# Side-chain preferences at an antibody interface with a HipA subdomain protein

The surface covered by this antibody Fv was a patch of β-strands, bordered by loops and a short helix, on a bacterial HipA N-terminal subdomain 1 domain-containing protein. All structures and effects on binding were computed with a model, and none was measured.

Target sequence: MKPLVAEVYYNEQLAGILRRSESQFSFRYTADYVSSSLPPISLTLPKREGAFVSPVLFSFFFGLLAEGVAKDIQCRELKIDEQDDMLRLVKTAYSETIGAVTIREIPAV

Starting design: VH: QVQLVQSGAEVKKPGASVKVSCKAFGYTFTRYIMHWVRQAPGQGLEWVGWIAPLKGTAKYAQKFQGRVTMTRDTSISTAYMELSRLRSDDTAVYYCARFNESLDAEGLDVWGQGTMVTVSS VL: DIQMTQSPSSVSASVGDRVTIACRASQDVAFLLNWYQQRPGKAPQLLIYAASSLLSGVPSRFSGSGSGTDFTLTINSLQPEDFATYYCQQNLNTPFTFGGGTKLEIK

Predicted starting complex, target first:
Amino acid sequence: MKPLVAEVYYNEQLAGILRRSESQFSFRYTADYVSSSLPPISLTLPKREGAFVSPVLFSFFFGLLAEGVAKDIQCRELKIDEQDDMLRLVKTAYSETIGAVTIREIPAV
Amino acid sequence: QVQLVQSGAEVKKPGASVKVSCKAFGYTFTRYIMHWVRQAPGQGLEWVGWIAPLKGTAKYAQKFQGRVTMTRDTSISTAYMELSRLRSDDTAVYYCARFNESLDAEGLDVWGQGTMVTVSS
Amino acid sequence: DIQMTQSPSSVSASVGDRVTIACRASQDVAFLLNWYQQRPGKAPQLLIYAASSLLSGVPSRFSGSGSGTDFTLTINSLQPEDFATYYCQQNLNTPFTFGGGTKLEIK
Repeated sequence: MKPLVAEVYYNEQLAGILRRSESQFSFRYTADYVSSSLPPISLTLPKREGAFVSPVLFSFFFGLLAEGVAKDIQCRELKIDEQDDMLRLVKTAYSETIGAVTIREIPAV
Repeated sequence: QVQLVQSGAEVKKPGASVKVSCKAFGYTFTRYIMHWVRQAPGQGLEWVGWIAPLKGTAKYAQKFQGRVTMTRDTSISTAYMELSRLRSDDTAVYYCARFNESLDAEGLDVWGQGTMVTVSS
Repeated sequence: DIQMTQSPSSVSASVGDRVTIACRASQDVAFLLNWYQQRPGKAPQLLIYAASSLLSGVPSRFSGSGSGTDFTLTINSLQPEDFATYYCQQNLNTPFTFGGGTKLEIK
């Protein structure tokens, strides 16, 4: 599975880094975010130092993905394997009009 | 080029303090956590702590808690580590190292040249 | 704190040999394990991150494997510049502890 890395924002504040490597996922808050008064991005991901690890995309991020017909349309139009949840996340959650959390793929430079 | 340049060697007596500087070049200083790692002569690497330069948040290994302070000056892209109440077993090379968290790396990818601190009576 | 144990503490080998270095974590660190090379008198250099990913510019004769608690660094066909000390480090939780090191010496 291709590695992916994304910045996770709460509003305009960088909250942490979400990474997929091989078949596993990690999420790590930035040190500045942990020290801030800002809320955790999810109750299942409490603010602390260190990484969270999971063999599957964390439920909070999975919950940001489109479902049903919208999922079918997005995957068809973007030519994405609908089972590749992290790729779907980075391609579809890059801007936010309503929710507080957005996802931005880290660009190569 | 991305580079970390540290201050020069120091000789101190027991009970004194030392402050090591680490100036960053070639990258946005505030986007990367700076770690400090020491190495006693002939010994392995020992993690001292890190500082997040944007807000100055720092975390120290328990062994150094109360004796180490990590600070930074973002206007000159420089991190500092101060160790007080020095003992002879604090004699070591002290390294700063940038923690890179990108597509291409997740680790201490750039290290300073090291600063030898010698504590002797 | 997570304890990192390396074995062996030293190895003697010849140019062209294959060497395997082990690192064990006292608790599960998933894939969050890095390998560093330190040549005499120099600062350490990152070789491998996330257990098995080579940093750009690292020769392909280096490889890393393992997950959870048991990890290995393998060097195929040793070159003269590979004689150094190698350290593992977990980056799951602070303190980000290092292994005790494995010194690779020329036979």

Residues are numbered sequentially along each chain, and those of the antibody are marked heavy or light. Each mutant was made from, and compared with, the best design up to that point, called the current lead.

## Light-chain loops against the strands

Light Asn91Asp, in CDR-L3, had a positive predicted effect. The asparagine had formed a backbone hydrogen bond with target Arg28, and the aspartate kept it while adding a salt bridge to the same residue. Pairing the arginine with a negative charge, at almost no change in size, probably helped. Elsewhere, heavy Leu103 gained contact with target Ala108, and light Phe31 with target Arg19. This mutant became the current lead.

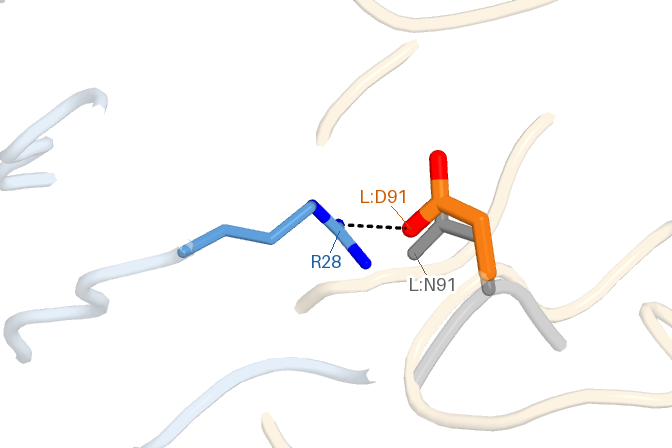
Light Asn91Asp beside target Arg28, with the old side chain in gray, the new one in orange and the target in blue. These views use one predicted model apiece and draw its polar contacts as dashes; the description keeps to bonds found in a majority of the models.

For light Leu32Thr, in CDR-L1, the predicted effect was negative. The leucine had rested against target Ser26, whereas the shorter, more polar threonine found no lasting partner. Heavy-chain contacts shifted too, including new hydrogen bonds to target Asp32, but these apparently did not offset the lost packing here and between light Phe31 and target Arg19. Leucine was retained.

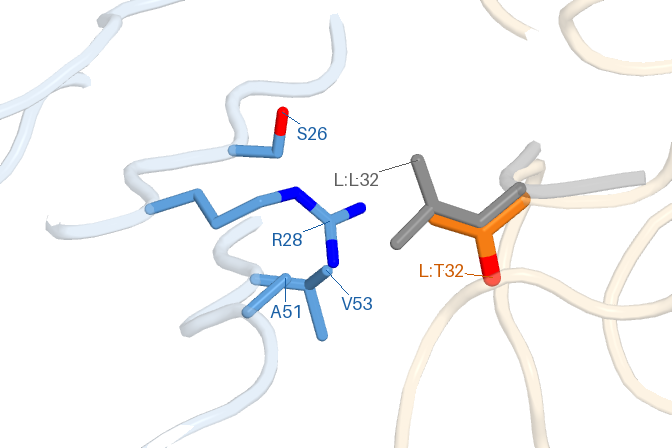
Light Leu32Thr with target Ser26, Arg28, Ala51 and Val53.

Light Ala30Val, in the same loop, had a strongly negative predicted effect and was discarded. Alanine had touched target Val53, and valine reached both Val53 and Gln24, while heavy Thr57 lost a hydrogen bond to target Ser35. These contacts did not readily explain so large a penalty, although a branched side chain may have crowded the site.

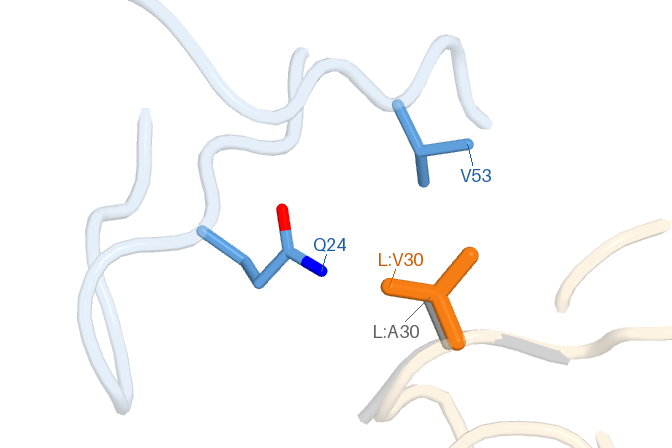
Light Ala30Val with target Gln24 and Val53.

## CDR-H3 and the surface around target Arg19

The double mutant heavy Leu103Ile/light Ser52Met was neutral in its predicted effect. At heavy position 103, isoleucine preserved the contact with target Val5 and exchanged target Ala108 for Ile106. In CDR-L2, methionine lay against target Glu22, which serine had only grazed. The pair seemed to rearrange packing without improving it, and neither edit was kept.

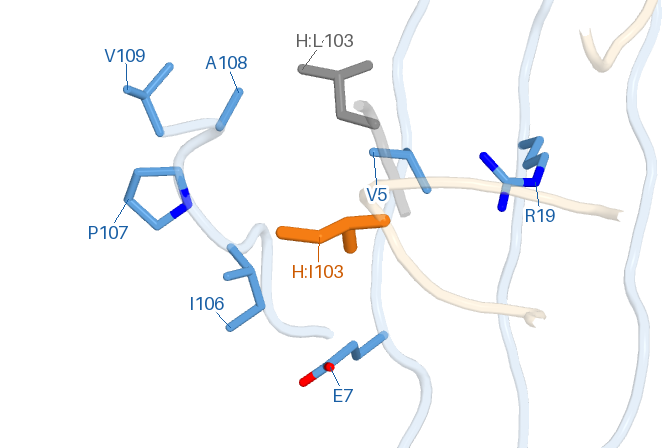
Heavy Leu103Ile with target residues including Val5, Ile106 and Ala108.

Heavy Ser102Gly left predicted binding essentially unchanged. Serine had made a backbone hydrogen bond with target Arg19, while glycine only brushed target Val5, Arg19 and Ile106. The serine side chain thus appeared to contribute little, and the current lead stood.

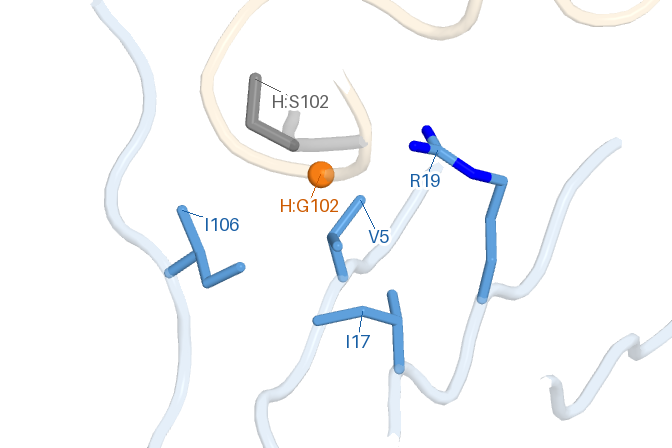
Heavy Ser102Gly with target Val5, Ile17, Arg19 and Ile106.

With heavy Glu106Leu, the predicted effect was positive, and the edit was carried forward. Glutamate had lain against target Arg19 and formed salt bridges with both Arg19 and Arg28. Leucine kept only the packing against Arg19. Light Asp91 also lost its salt bridge to target Arg28, while the framework residue light Ser67 gained a hydrogen bond to target Gln24. Burying a carboxylate means stripping away its water, a cost that salt bridges do not always repay, so a nonpolar side chain may have covered the arginine more cheaply.

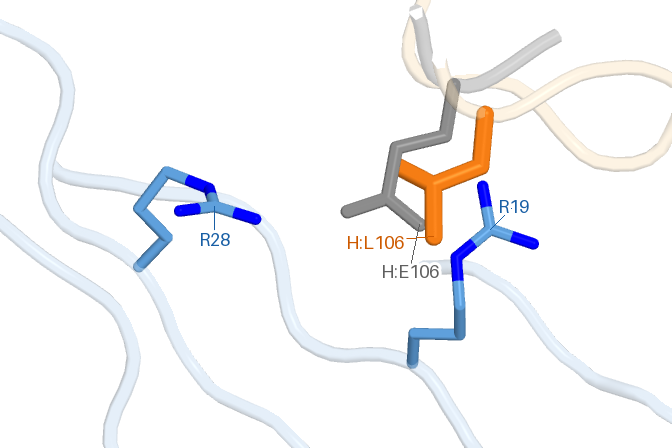
Heavy Glu106Leu with target Arg19 and Arg28.

## CDR-H2 at the helix and CDR-H3 on the strands

Heavy Lys55Leu, in CDR-H2, had a neutral predicted effect and was not adopted. Both side chains leaned on Asp32 in the target helix. Lysine had formed no salt bridge there, which may explain why its charge was dispensable.

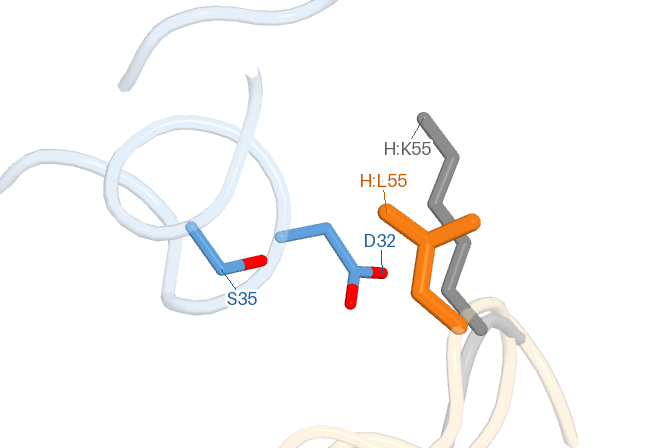
Heavy Lys55Leu with target Asp32 and Ser35.

The predicted effect of heavy Lys55Thr/Glu101Ile was strongly negative, and the pair was dropped. Threonine scarcely reached target Asp32. Isoleucine maintained the glutamate's packing against target Ile17 and made a backbone hydrogen bond with Arg19, but gave up the salt bridge to Arg28. Light Asp91 regained its own bridge to that arginine, and light Ser67 lost its bond to target Gln24. Removal of the charge at heavy position 101 was the likelier cause, though neither edit was tested alone.

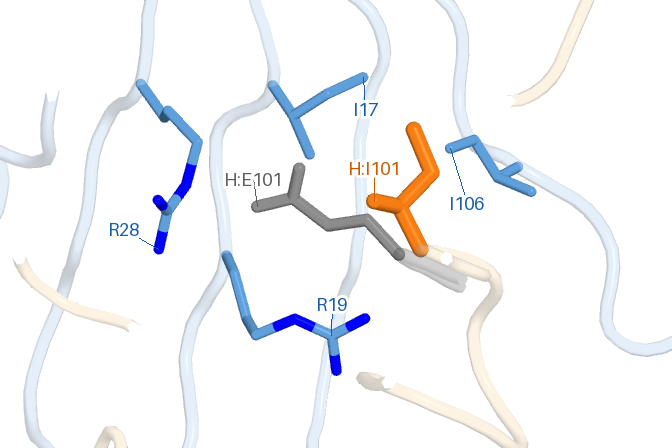
Heavy Glu101Ile with target Ile17, Arg19, Arg28 and Ile106.

Heavy Lys55Gly made no appreciable difference to predicted binding, so lysine stayed. A backbone hydrogen bond to target Asp32 replaced the side-chain packing, and heavy Leu103 picked up target Leu4. Tolerance of both leucine and glycine suggested that heavy position 55 asked little of its side chain.

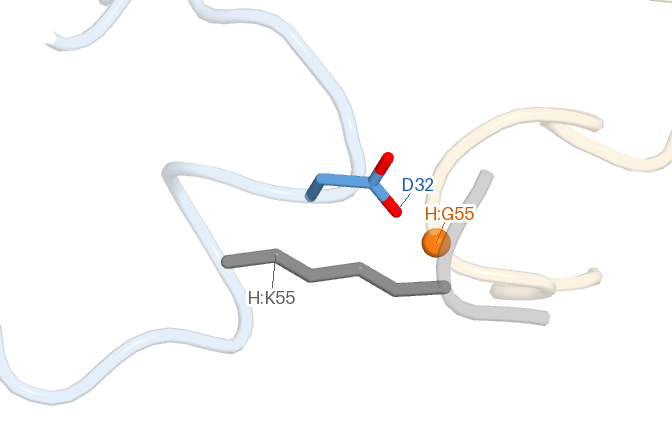
Heavy Lys55Gly beside target Asp32.

Heavy Thr57Leu/Ser102Gly had a positive predicted effect and became the current lead. Threonine's hydrogen bonds to target Asp32 and Ser35 gave way to leucine packing against target Ala31. Glycine this time preserved the backbone hydrogen bond with target Arg19, heavy Glu101 gained another, and heavy Leu103 reached target Leu4. The earlier neutrality of the glycine edit pointed toward nonpolar contact with the helix as the benefit, but the background had since changed, so the contributions could not be separated.

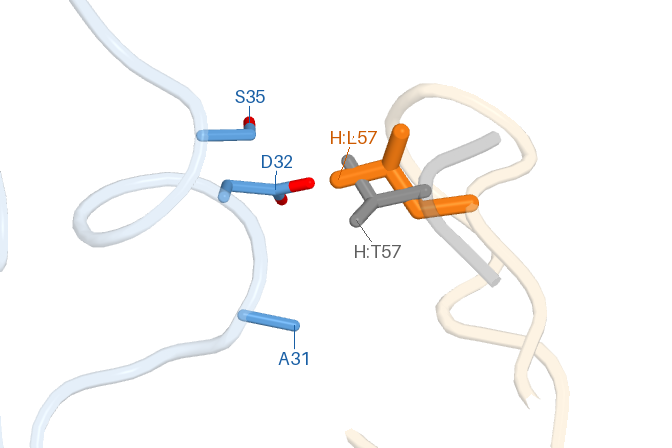
Heavy Thr57Leu with target Ala31, Asp32 and Ser35.

## Light-chain contacts with the strands and loops

For light Phe31Ile, the predicted effect was strongly negative. The aromatic ring had spanned target Arg19, Ser21, Gln24, Phe25 and Ser26, of which isoleucine retained only Gln24. Light Ser52 also lost its hydrogen bond to target Glu22, and CDR-H3 lost contacts with target Pro107 and Val109. A broad, flat ring seemed to cover these strands as a compact, branched side chain could not, and phenylalanine was kept.

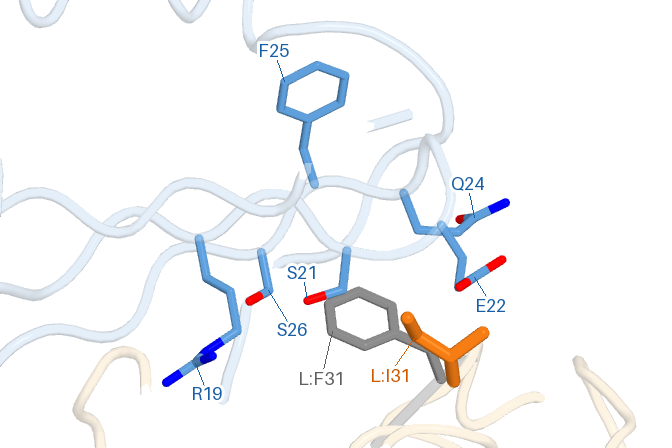
Light Phe31Ile with target Arg19, Ser21, Glu22, Gln24, Phe25 and Ser26.

Light Asn93Tyr, in CDR-L3, was predicted to be neutral and was set aside. Asparagine had sat against target Gly50, whereas tyrosine only skimmed Glu49 and Gly50. Light Thr94 gained packing and a backbone hydrogen bond with target Glu49, perhaps in compensation.

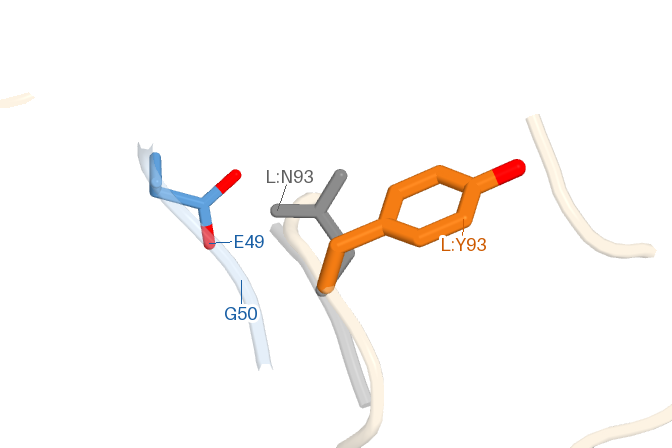
Light Asn93Tyr with target Glu49 and Gly50.

## Polar contacts of CDR-H1 and CDR-L3

Heavy Arg31Lys, in CDR-H1, had no clear predicted effect, and the current lead stood. The arginine's salt bridge with target Glu7 disappeared, and lysine made no stable contact despite its like charge. Heavy Leu57 meanwhile shifted from target Ala31 to Ser35.

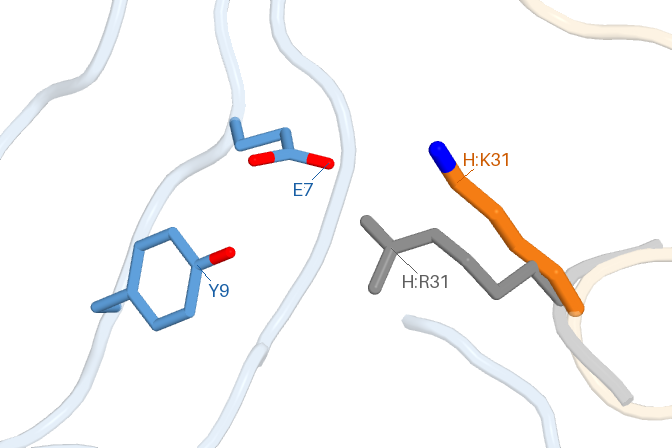
Heavy Arg31Lys with target Glu7 and Tyr9.

Heavy Arg31Asn was likewise neutral in the prediction and was not retained. It removed both the salt bridge to target Glu7 and the positive charge without supplying a new contact, which implied that this ion pair added little.

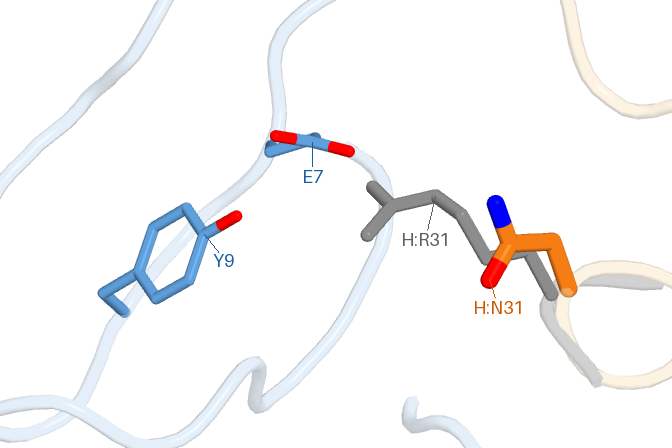
Heavy Arg31Asn with target Glu7 and Tyr9.

The combination heavy Arg31Asn/light Asp91Phe had a negative predicted effect and was rejected. Asparagine again lost the bridge to target Glu7, but it had been neutral alone, which implicated the light-chain edit. Phenylalanine kept the backbone hydrogen bond with target Arg28, yet CDR-H3 lost contacts with target Leu4, Pro107 and Val109. Since light Asp91 formed no salt bridge in the current lead, the bulk of the ring may have mattered more than the missing charge.

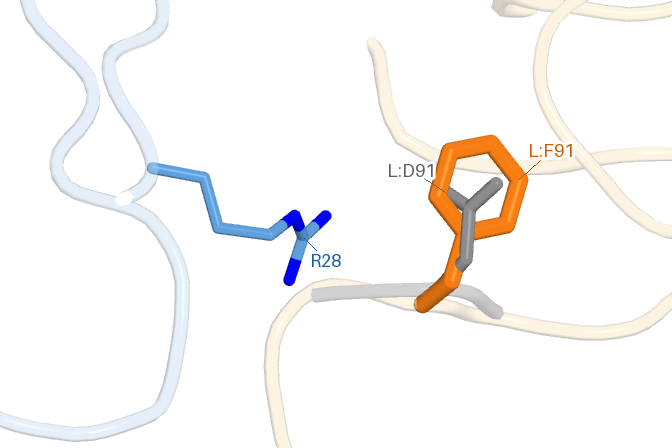
Light Asp91Phe beside target Arg28.

Light Thr94Asn had a neutral predicted effect, and threonine remained. Either side chain could hydrogen-bond to target Glu49. Heavy Arg31 lost its salt bridge with target Glu7, again at no evident cost.

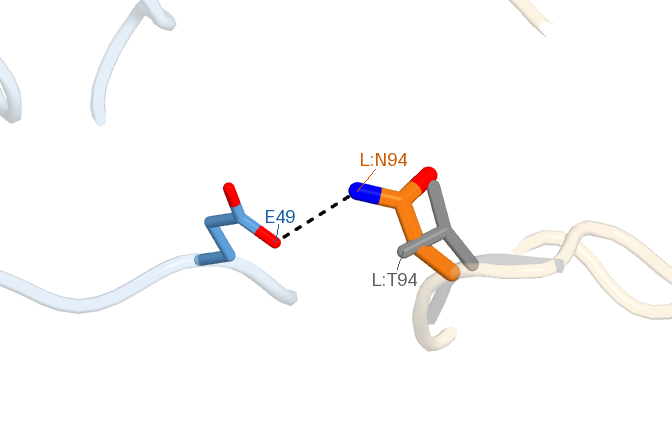
Light Thr94Asn beside target Glu49.

## The interface as a whole

The best design combined heavy Thr57Leu/Ser102Gly/Glu106Leu with light Asn91Asp. Its predicted binding was far better than that of the starting design, and its interface was modelled with confidence.

Final design: VH: QVQLVQSGAEVKKPGASVKVSCKAFGYTFTRYIMHWVRQAPGQGLEWVGWIAPLKGLAKYAQKFQGRVTMTRDTSISTAYMELSRLRSDDTAVYYCARFNEGLDALGLDVWGQGTMVTVSS VL: DIQMTQSPSSVSASVGDRVTIACRASQDVAFLLNWYQQRPGKAPQLLIYAASSLLSGVPSRFSGSGSGTDFTLTINSLQPEDFATYYCQQDLNTPFTFGGGTKLEIK

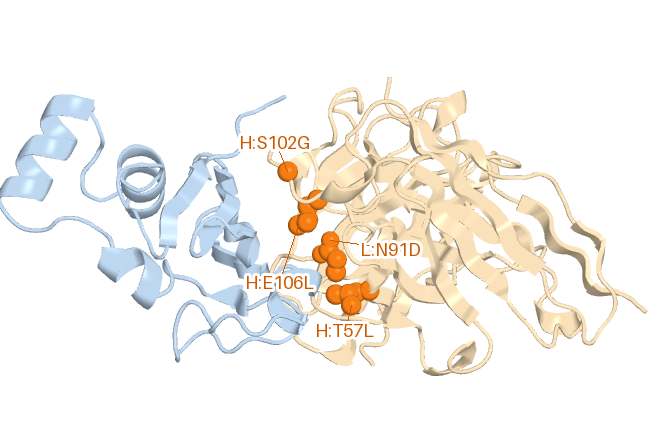
The final complex, with the target in pale blue, the binder in pale orange and the side chains that differ from the start as orange spheres.

The predictions favored a binder centered on target Arg19, Arg28 and the surrounding strands. In CDR-L1, this meant an aromatic ring at light 31, flanked by a small alanine at light 30 and a leucine at light 32. Near the arginines, they favored aspartate at light 91 and probably glutamate at heavy 101, but nonpolar leucine at heavy 106. Leucine at heavy 57, against the helix, was favored together with glycine at heavy 102. Heavy 31 and 55 and light 93 and 94 tolerated the single edits tried. The changes to avoid were smaller side chains at light 31 or 32, added bulk at light 30 or 91 and, less certainly, loss of the charge at heavy 101.